The binder, an antibody Fv, covered a largely helical surface of a helix-turn-helix domain-containing protein from Curtobacterium. Tryptophans and aliphatic side chains lay there among glutamines, lysines and a glutamate, with a loop running between the helices. Structures and binding outcomes alike came from prediction, and nothing was measured.

Target sequence: MTVDAPMKTELPSPRLRRLLTLAETADALRKNESQLRWMIQQKTAPPHAKVGGRIYFDADLLAAWLDEQFEASA

Starting Fv: VH: EVQLVESGGGLVQPGGSLRLSCAASGFRIILGPMHWVRQAPGKGLEWVASIDAYDGETYYADSVKGRFTISADTSKNTAYLQMNSLRAEDTAVYYCARIKNSPFDDDNTGLAYWGQGTLVTVSS VL: DIQMTQSPSSLSASVGDRVTITCRASQDIGNLLAWYQQKPGKAPKLLIYSASSLASGVPSRFSGSRSGTDFTLTISSLQPEDFATYYCQQFDINTGKRTFGQGTKVEIK

Backbone model:
Amino acid sequence: MTVDAPMKTELPSPRLRRLLTLAETADALRKNESQLRWMIQQKTAPPHAKVGGRIYFDADLLAAWLDEQFEASA
Amino acid sequence: EVQLVESGGGLVQPGGSLRLSCAASGFRIILGPMHWVRQAPGKGLEWVASIDAYDGETYYADSVKGRFTISADTSKNTAYLQMNSLRAEDTAVYYCARIKNSPFDDDNTGLAYWGQGTLVTVSS
Amino acid sequence: DIQMTQSPSSLSASVGDRVTITCRASQDIGNLLAWYQQKPGKAPKLLIYSASSLASGVPSRFSGSRSGTDFTLTISSLQPEDFATYYCQQFDINTGKRTFGQGTKVEIK
């Protein structure tokens, strides 16, 4: 998919997907993990995937998810 | 501004097939589940199907399971409802809908955005 | 599956009346219930989510409440624009399914 970005000098590769853990995402949303797990159950959480039994969030999709709320509020 | 626009409705014979489209703008469908809800003429609302576009999980009402398939194309920002083996009781206006994503409210599970609907008539 | 019993199926009221519509769930659904308003020829509009939370842009004369498996939508002072059909809707997080009540038509007396 992507290349680790230590040294790209020509055309930028698609960014390597940056993953956030459940704890990191909850903190970014100013919530605890229980609140975020509840959002997952209710289908109201940001896009996430279970990989190897652990839940991860895509940082770029999280940012887009947040932007949707701010655009709707404007 | 969020908009959902359904298309693909029309007249079809029993046993036939139709594919409905829900084109979304003002948000990306990978960011939240998409839903189809239908309403037969003079009748109430019936939820039909939903999809989580980012992982492809799907859910169906028992009345359509095995006959209808919901799908999504995130590159076109469009959800679809493939309807096969259509019956007279499938005659309805079909709406697409979704929740409002809200980091400020854990419990915002209501279908806040709706399209205008597209009419499917199943008749001999 | 969870059944929703909505009552009454219709009612007649005058501008200024207090209107109450109820939904009963066949089992405990917590606060996973929404209320919608629908006018003829239009898509539904979300009024209340999570049993009692007012959706954005909805007038404060609308309110929702829960007592056990009984849910109530109240319009404190009916306005001319409130003559419509109202639906409750539950979300079953265990199956991913949603179920609407059969609707309540609010008509001018």
């Amino acid at each position: 998919m992507t290349v680790d970005a230590p040294m790209k000098t020509e055309l930028p590769s698609p960014r390597l997907r940056r993953l956030l853990t459940l704890a990191e995402t909850a903190d970014a949303l100013r919530k605890n993990e229980s609140q975020l797990r509840w959002m997952i159950q209710q289908k109201t959480a940001p896009p996430h995937a279970k990989v190897g039994g652990r839940i991860y969030f895509d940082a770029d999709l999280l940012a887009a998810w947040l932007d949707e709320q701010f655009e709707a509020s404007a | 501004e969020v908009q959902l626009v359904e298309s693909g409705g029309g007249l079809v014979q029993p046993g036939g097939s139709l594919r409905l489209s829900c084109a979304a703008s003002g948000f990306r469908i990978i960011l939240g589940p998409m839903h189809w809800v239908r309403q037969a003429p003079g009748k109430g609302l019936e939820w039909v199907a939903s999809i989580d576009a980012y992982d492809g999980e799907t859910y169906y009402a028992d009345s359509v399971k095995g006959r209808f398939t919901i799908s999504a194309d995130t590159s076109k920002n469009t959800a679809y409802l493939q309807m096969n083996s259509l019956r007279a009781e499938d005659t309805a206006v079909y709406y697409c809908a979704r929740i409002k994503n809200s980091p400020f409210d854990d419990d915002n599970t209501g279908l806040a955005y709706w399209g205008q609907g597209t009419l499917v008539t199943v008749s001999s | 599956d969870i059944q929703m019993t909505q009552s009454p199926s219709s009612l007649s009221a005058s501008v200024g009346d207090r209107v109450t519509i109820t939904c009963r769930a066949s089992q405990d659904i917590g606060n996973l219930l929404a209320w919608y308003q629908q006018k003829p020829g239009k898509a539904p509009k979300l009024l209340i989510y999570s049993a009692s939370s007012l959706a954005s842009g909805v007038p404060s004369r609308f309110s929702g409440s829960r007592s056990g498996t009984d849910f109530t939508l109240t319009i404190s002072s009916l306005q001319p624009e409130d003559f419509a059909t109202y639906y409750c809707q539950q979300f079953d997080i265990n199956t991913g399914k949603r179920t609407f009540g059969q609707g309540t038509k609010v008509e001018i007396k």

Residues are numbered sequentially along each chain, not by an antibody scheme. Binder residues are marked VH or VL, and unmarked residues belong to the target. At the start, CDR-H1 lay against P47, L61, A64, W65 and E68, while CDR-H2 met K43, P47 and H48. CDR-H3 stretched from K31 and M39 to W65, Q69 and F70, and VL covered W38 and Q41 to K43. Each mutant was made from and compared with the incumbent, the best design up to that point.

VH F27→M left the modelled interface essentially unchanged, and the starting design remained the incumbent. The CDR-H1 phenylalanine had packed against E68, which methionine only grazed, while the backbone of VH R28 gained a hydrogen bond to that glutamate. An aromatic ring therefore seemed dispensable here.

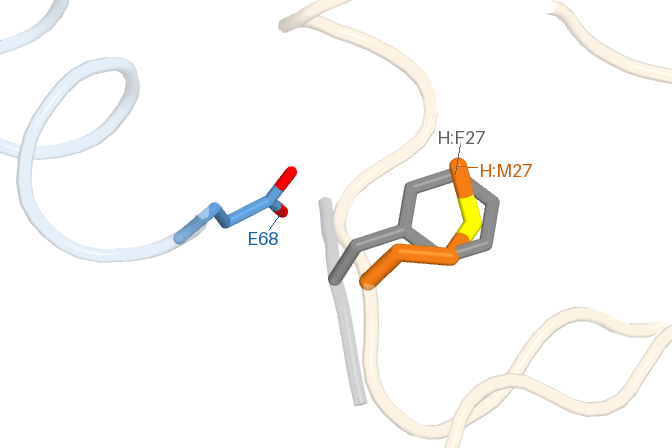
VH F27→M beside target E68, with the old side chain in gray, the new one in orange and the target in blue. Here and below, any dashes link polar atoms that lie close in one sampled model; the text follows the consensus of the predictions, so the two can differ.

With VH N101→L, the Fv was predicted to bind more tightly, and this mutant became the incumbent. The CDR-H3 asparagine had packed against and hydrogen-bonded to W65 and E68. Leucine instead made a backbone hydrogen bond to Q69. Elsewhere, VH R28 bonded to E68 and VH D52 packed on K43, while VH D106 lost its bond to Q35 and VL L32 loosened from Q42. The gain may have reflected a resettling of the loop, since the leucine side chain had no firm contact to explain it.

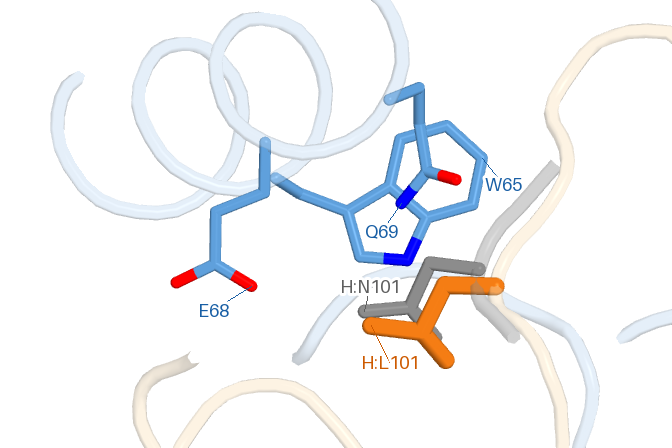
VH N101→L with target W65, E68 and Q69.

The modelled interface deteriorated sharply with VL L32→Y. In CDR-L1, leucine had only brushed W38 and Q42, whereas tyrosine packed against both and hydrogen-bonded to Q42. However, VH D107 lost its bond to W38, and the VH R28 bond and VH D52 packing also disappeared. Accommodating the hydroxyl-bearing ring may have disturbed the heavy chain's contacts.

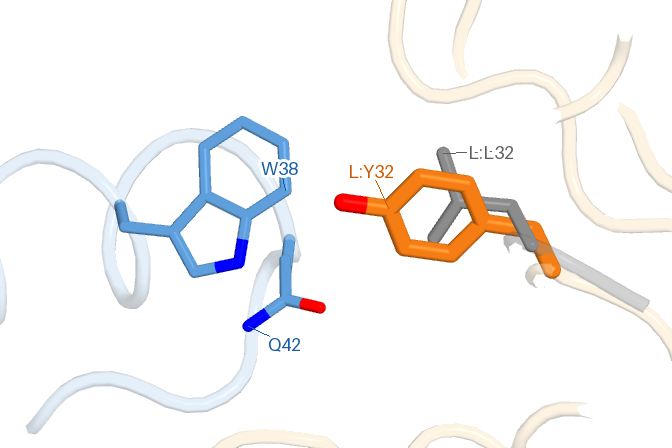
VL L32→Y with target W38 and Q42.

The mutant VH Y54→M + VH S102→R + VL L32→I was predicted to bind much more weakly. Methionine in CDR-H2 kept the tyrosine's packing on P47 and H48 and also reached L61. Arginine, replacing a serine at the margin of M39, W65 and Q69, bonded to Q69 through its backbone, and isoleucine packed on W38. Against these gains, VH D52 lost its salt bridge and packing with K43, and VH R28 its bond to E68. No single edit could be held responsible.

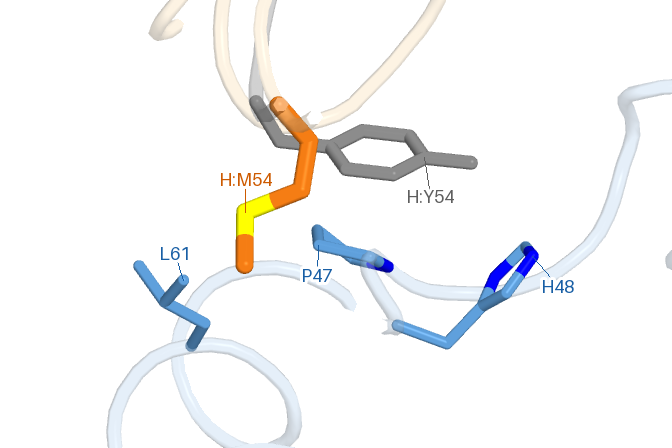
VH Y54→M with target P47, H48 and L61.

VH I30→V + VH Y59→E + VH D107→R caused the modelled interface to deteriorate. Valine preserved the CDR-H1 contact with L61. Glutamate, although opposite in charge to K43, made no stable contact in place of the tyrosine's packing and hydrogen bond to that lysine. Arginine gave up the aspartate's hydrogen bonds to W38 and Q42, and VL I93 lost its packing on Q42. These losses together offered a plausible explanation.

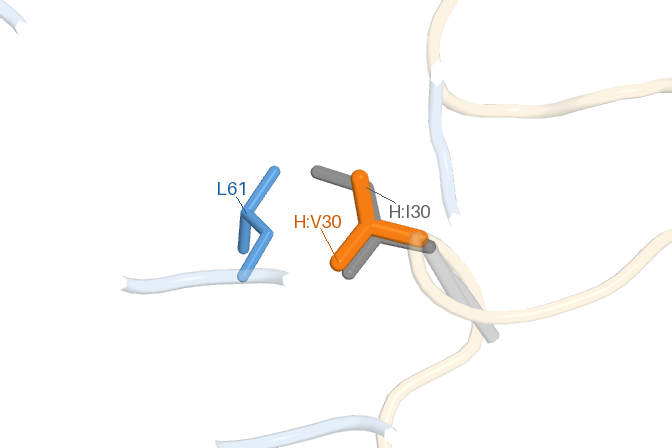
VH I30→V with target L61.

For VH F27→Y + VH L31→I + VL F91→D, predicted binding was far weaker, and the Fv could not be placed reliably on the target. In the incumbent, VH F27 had rested on E68, VH L31 on P47, A64, W65 and E68, and VL F91 on Q42 and K43. Shifting the branch point of a closely packed leucine, or exchanging a ring for a small charged group, could each have been disruptive, but no dependable new contacts were available to test either idea.

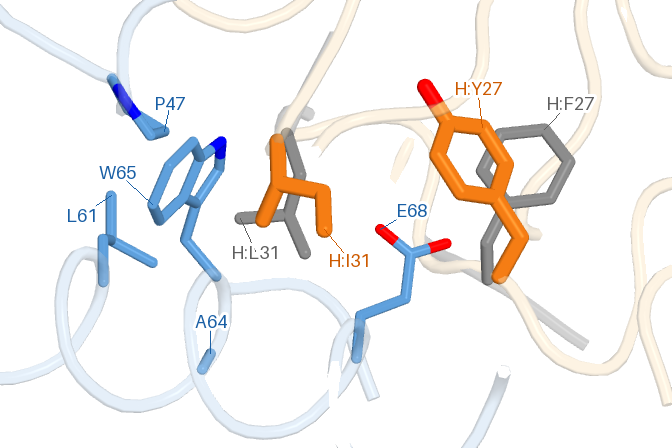
VH L31→I and VH F27→Y with target P47, L61, A64, W65 and E68.

Weaker binding was predicted for VH F27→L + VH L101→P + VH S102→M. The new leucine made only glancing contact with E68, as did methionine with Q69. Proline packed on W65, and VL L32 regained Q42, but the backbone bond from VH position 101 to Q69 was lost. Proline lacks an amide hydrogen and restricts the backbone, which may have suited CDR-H3 poorly, although its effect was not isolated.

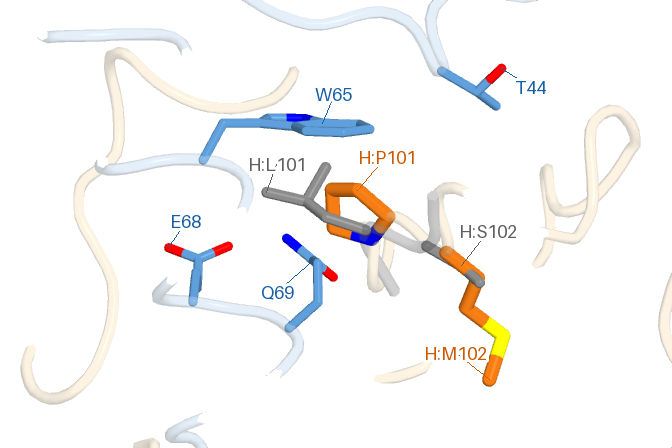
VH L101→P and VH S102→M with target T44, W65, E68 and Q69.

On introducing VH G26→P + VH Y54→S + VL I93→M, the modelled interface deteriorated. Glycine had skimmed E68, and proline made no lasting contact. Serine retained P47 but lost H48, while methionine in CDR-L3 retained W38 and Q41 but lost Q42. VH D52 also let go of K43. Thinner coverage at several sites probably contributed.

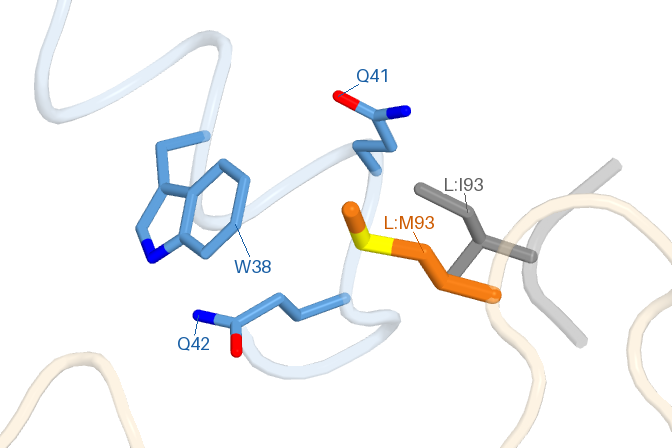
VL I93→M with target W38, Q41 and Q42.

The modelled interface improved with VH P103→I + VH D106→I + VL L32→F, and all three edits passed into the new incumbent. VH I103 kept the proline's contacts with W65 and Q69 and its backbone bond to K31. It gave up L66 but added packing on L29, K31 and M39 and a backbone bond to Q69. VH I106 traded the aspartate's salt bridge with K31 for packing on Q35, while keeping M39 and the backbone bonds to Q42 and T44. VL F32 packed on W38 and Q42, as tyrosine had, but without a hydroxyl to accommodate. The wider nonpolar contact apparently outweighed the loss of the salt bridge, of the VH L101 bond to Q69, and of VH D52 and VH Y59 packing on K43. The credit could not be divided among the edits.

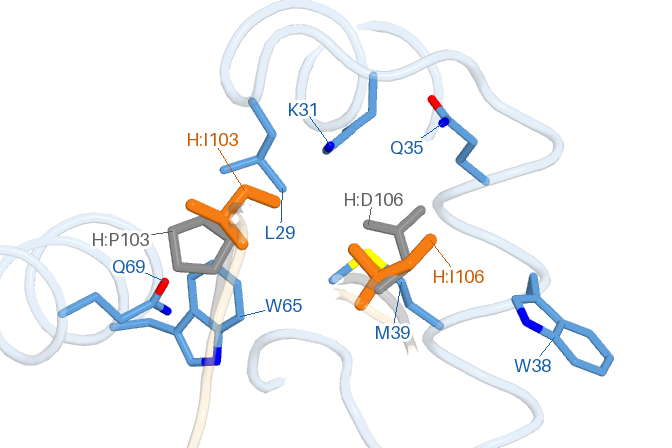
VH P103→I and VH D106→I with target L29, K31, Q35, W38, M39, W65 and Q69.

VH F27→L + VH D107→W + VL I93→F was predicted to bind more weakly. Leucine maintained packing on E68. Tryptophan lay against W38 without the aspartate's hydrogen bonds to W38 and Q42, and phenylalanine held W38 and Q41 but not Q42. Although VH Y59 and VH L101 gained packing, the VH D52 salt bridge and the VH I106 backbone bond to T44 were lost. The added rings may have crowded the region around W38.

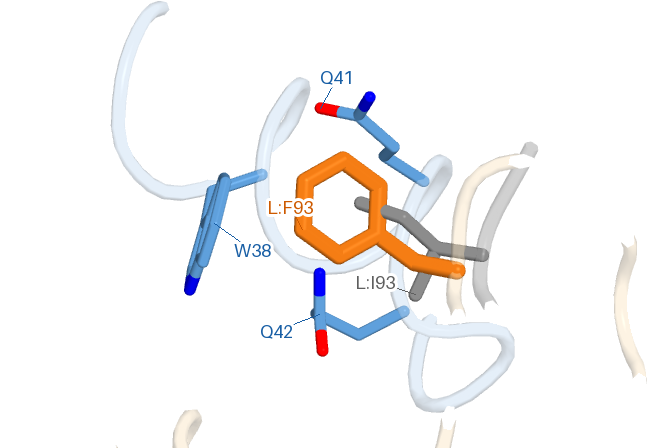
VL I93→F with target W38, Q41 and Q42.

A large deterioration of the modelled interface followed VH Y54→F + VH S102→R + VL F32→L. The contacts gave little reason for it: phenylalanine extended its packing from P47 and H48 to A49 and L61, arginine made a backbone bond to Q69, leucine still packed on W38 and Q42, and VH Y59 regained packing on K43. VH S102→R had also appeared in an earlier, much weaker mutant, which cast suspicion on it, though both mutants changed VH position 54 and VL position 32 as well.

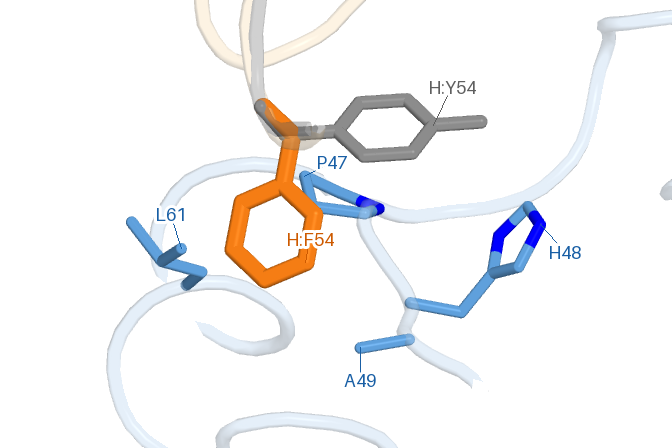
VH Y54→F with target P47, H48, A49 and L61.

VH R98→F, tested alone, was predicted to bind far more weakly and yielded no trustworthy binding geometry. The arginine at the base of CDR-H3 had formed a salt bridge with E68, which phenylalanine cannot do. That charge pair was probably an anchor, although the arginine may also have supported the loop's shape.

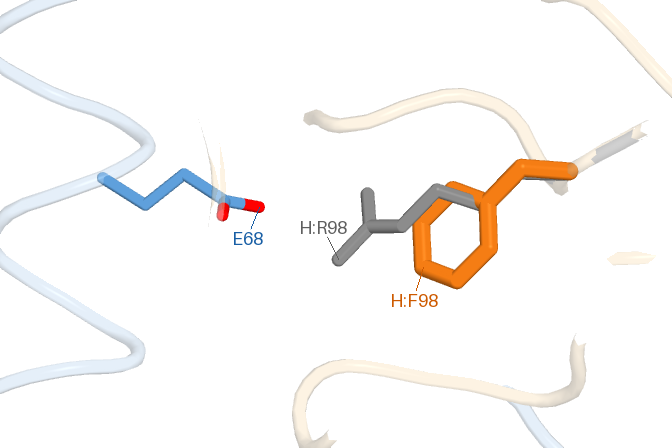
VH R98→F laid onto the incumbent's pose, with target E68.

Predicted binding held roughly steady with VH Y54→H + VH L101→N + VH D107→G, so the incumbent was retained. Histidine kept the packing on P47 and H48 and added a hydrogen bond to the H48 backbone. Asparagine, like leucine, packed on W65 and also bonded to E68, while VH Y59 packed on K43. Glycine forfeited the hydrogen bonds to W38 and Q42. Either the gains offset that loss, or those bonds contributed little.

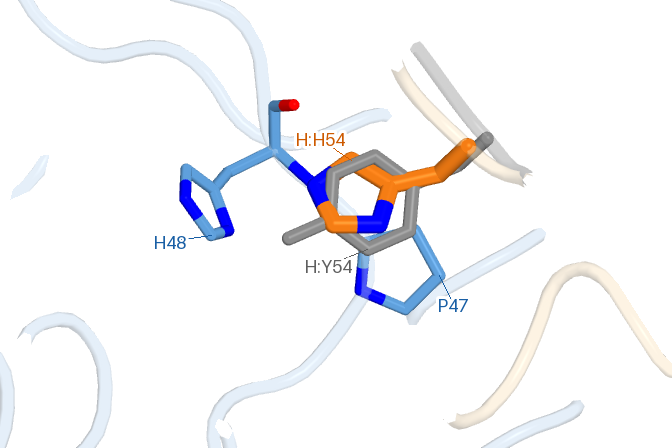
VH Y54→H with target P47 and H48.

In the mutant VH I30→F + VH Y59→W + VL F32→Q, the modelled interface deteriorated. Phenylalanine still packed on L61, but tryptophan exchanged the tyrosine's hydrogen bond to K43 for packing. Glutamine bonded to Q42 at the expense of packing on both W38 and Q42. VH D52 lost its salt bridge, VL F91 its contact with K43, and VH I103 its packing on Q69. A looser hold around W38 and K43 was a possible cause.

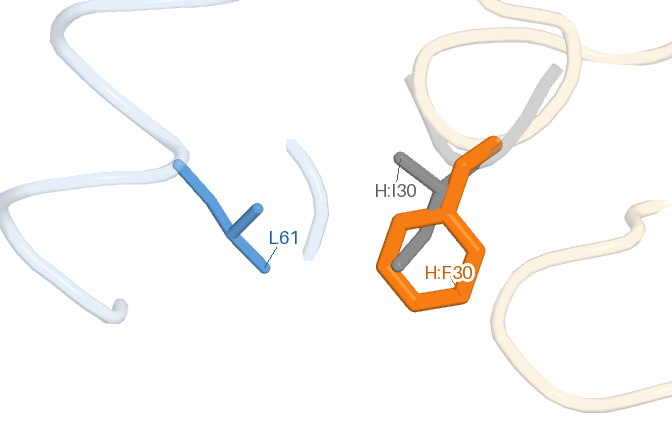
VH I30→F with target L61.

Tighter binding was predicted for VH F27→V + VH D55→N + VH S102→D, which replaced the incumbent. Valine continued to pack on E68. Asparagine in CDR-H2 lightly touched H48, where aspartate had made no stable contact, and the new aspartate in CDR-H3 only skirted Q69. VH L101 gained packing on Q69, while the VH D52 salt bridge to K43 disappeared. These modest shifts did not clearly explain the improvement.

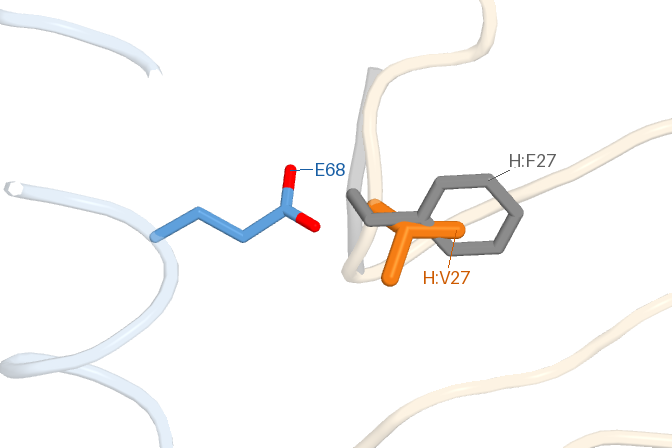
VH F27→V with target E68.

This mutant was the best design overall and was predicted to bind far more tightly than the start, with a confidently modelled interface. It carried VH F27→V + VH D55→N + VH N101→L + VH S102→D + VH P103→I + VH D106→I + VL L32→F.

Final Fv: VH: EVQLVESGGGLVQPGGSLRLSCAASGVRIILGPMHWVRQAPGKGLEWVASIDAYNGETYYADSVKGRFTISADTSKNTAYLQMNSLRAEDTAVYYCARIKLDIFDIDNTGLAYWGQGTLVTVSS VL: DIQMTQSPSSLSASVGDRVTITCRASQDIGNFLAWYQQKPGKAPKLLIYSASSLASGVPSRFSGSRSGTDFTLTISSLQPEDFATYYCQQFDINTGKRTFGQGTKVEIK

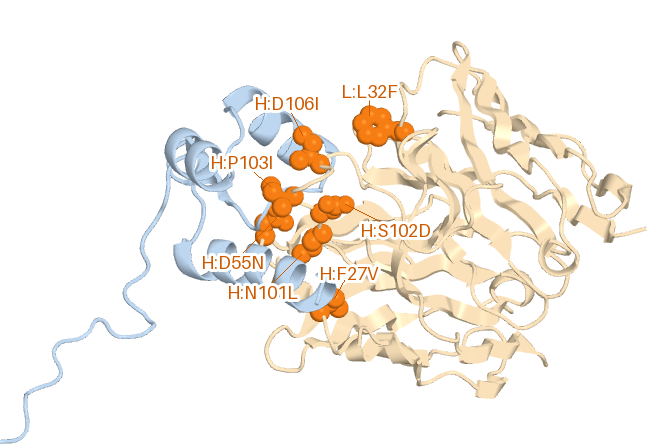
The final complex, with the target in pale blue, the binder in pale orange and side chains differing from the start as orange spheres.

Overall, the predictions favored nonpolar packing secured by a few polar contacts, most clearly VH R98 paired with E68. Aliphatic side chains suited CDR-H3: VH L101 against W65, E68 and Q69, VH I103 against L29, K31, W65 and Q69, and VH I106 against Q35 and M39, with backbone bonds from the isoleucines to K31, Q69, Q42 and T44. VH L31 covered P47, A64 and W65, while VL F32, VL F91 and VL I93 enclosed the W38 to K43 region. The best design also kept a ring at VH position 54 over P47 and H48, and VH E57 and VH Y59 on K43. VH position 27 needed no ring, and the salt bridges from VH positions 52 and 106 were expendable.

The predictions argued most directly against replacing VH R98 with phenylalanine and against tyrosine at VL position 32. Less certainly, because the evidence came from combined edits, they disfavored arginine at VH position 102, bulky residues at VH position 107, and replacing VH Y59 or VL I93. Extra contacts at an edited residue did not by themselves signal tighter predicted binding.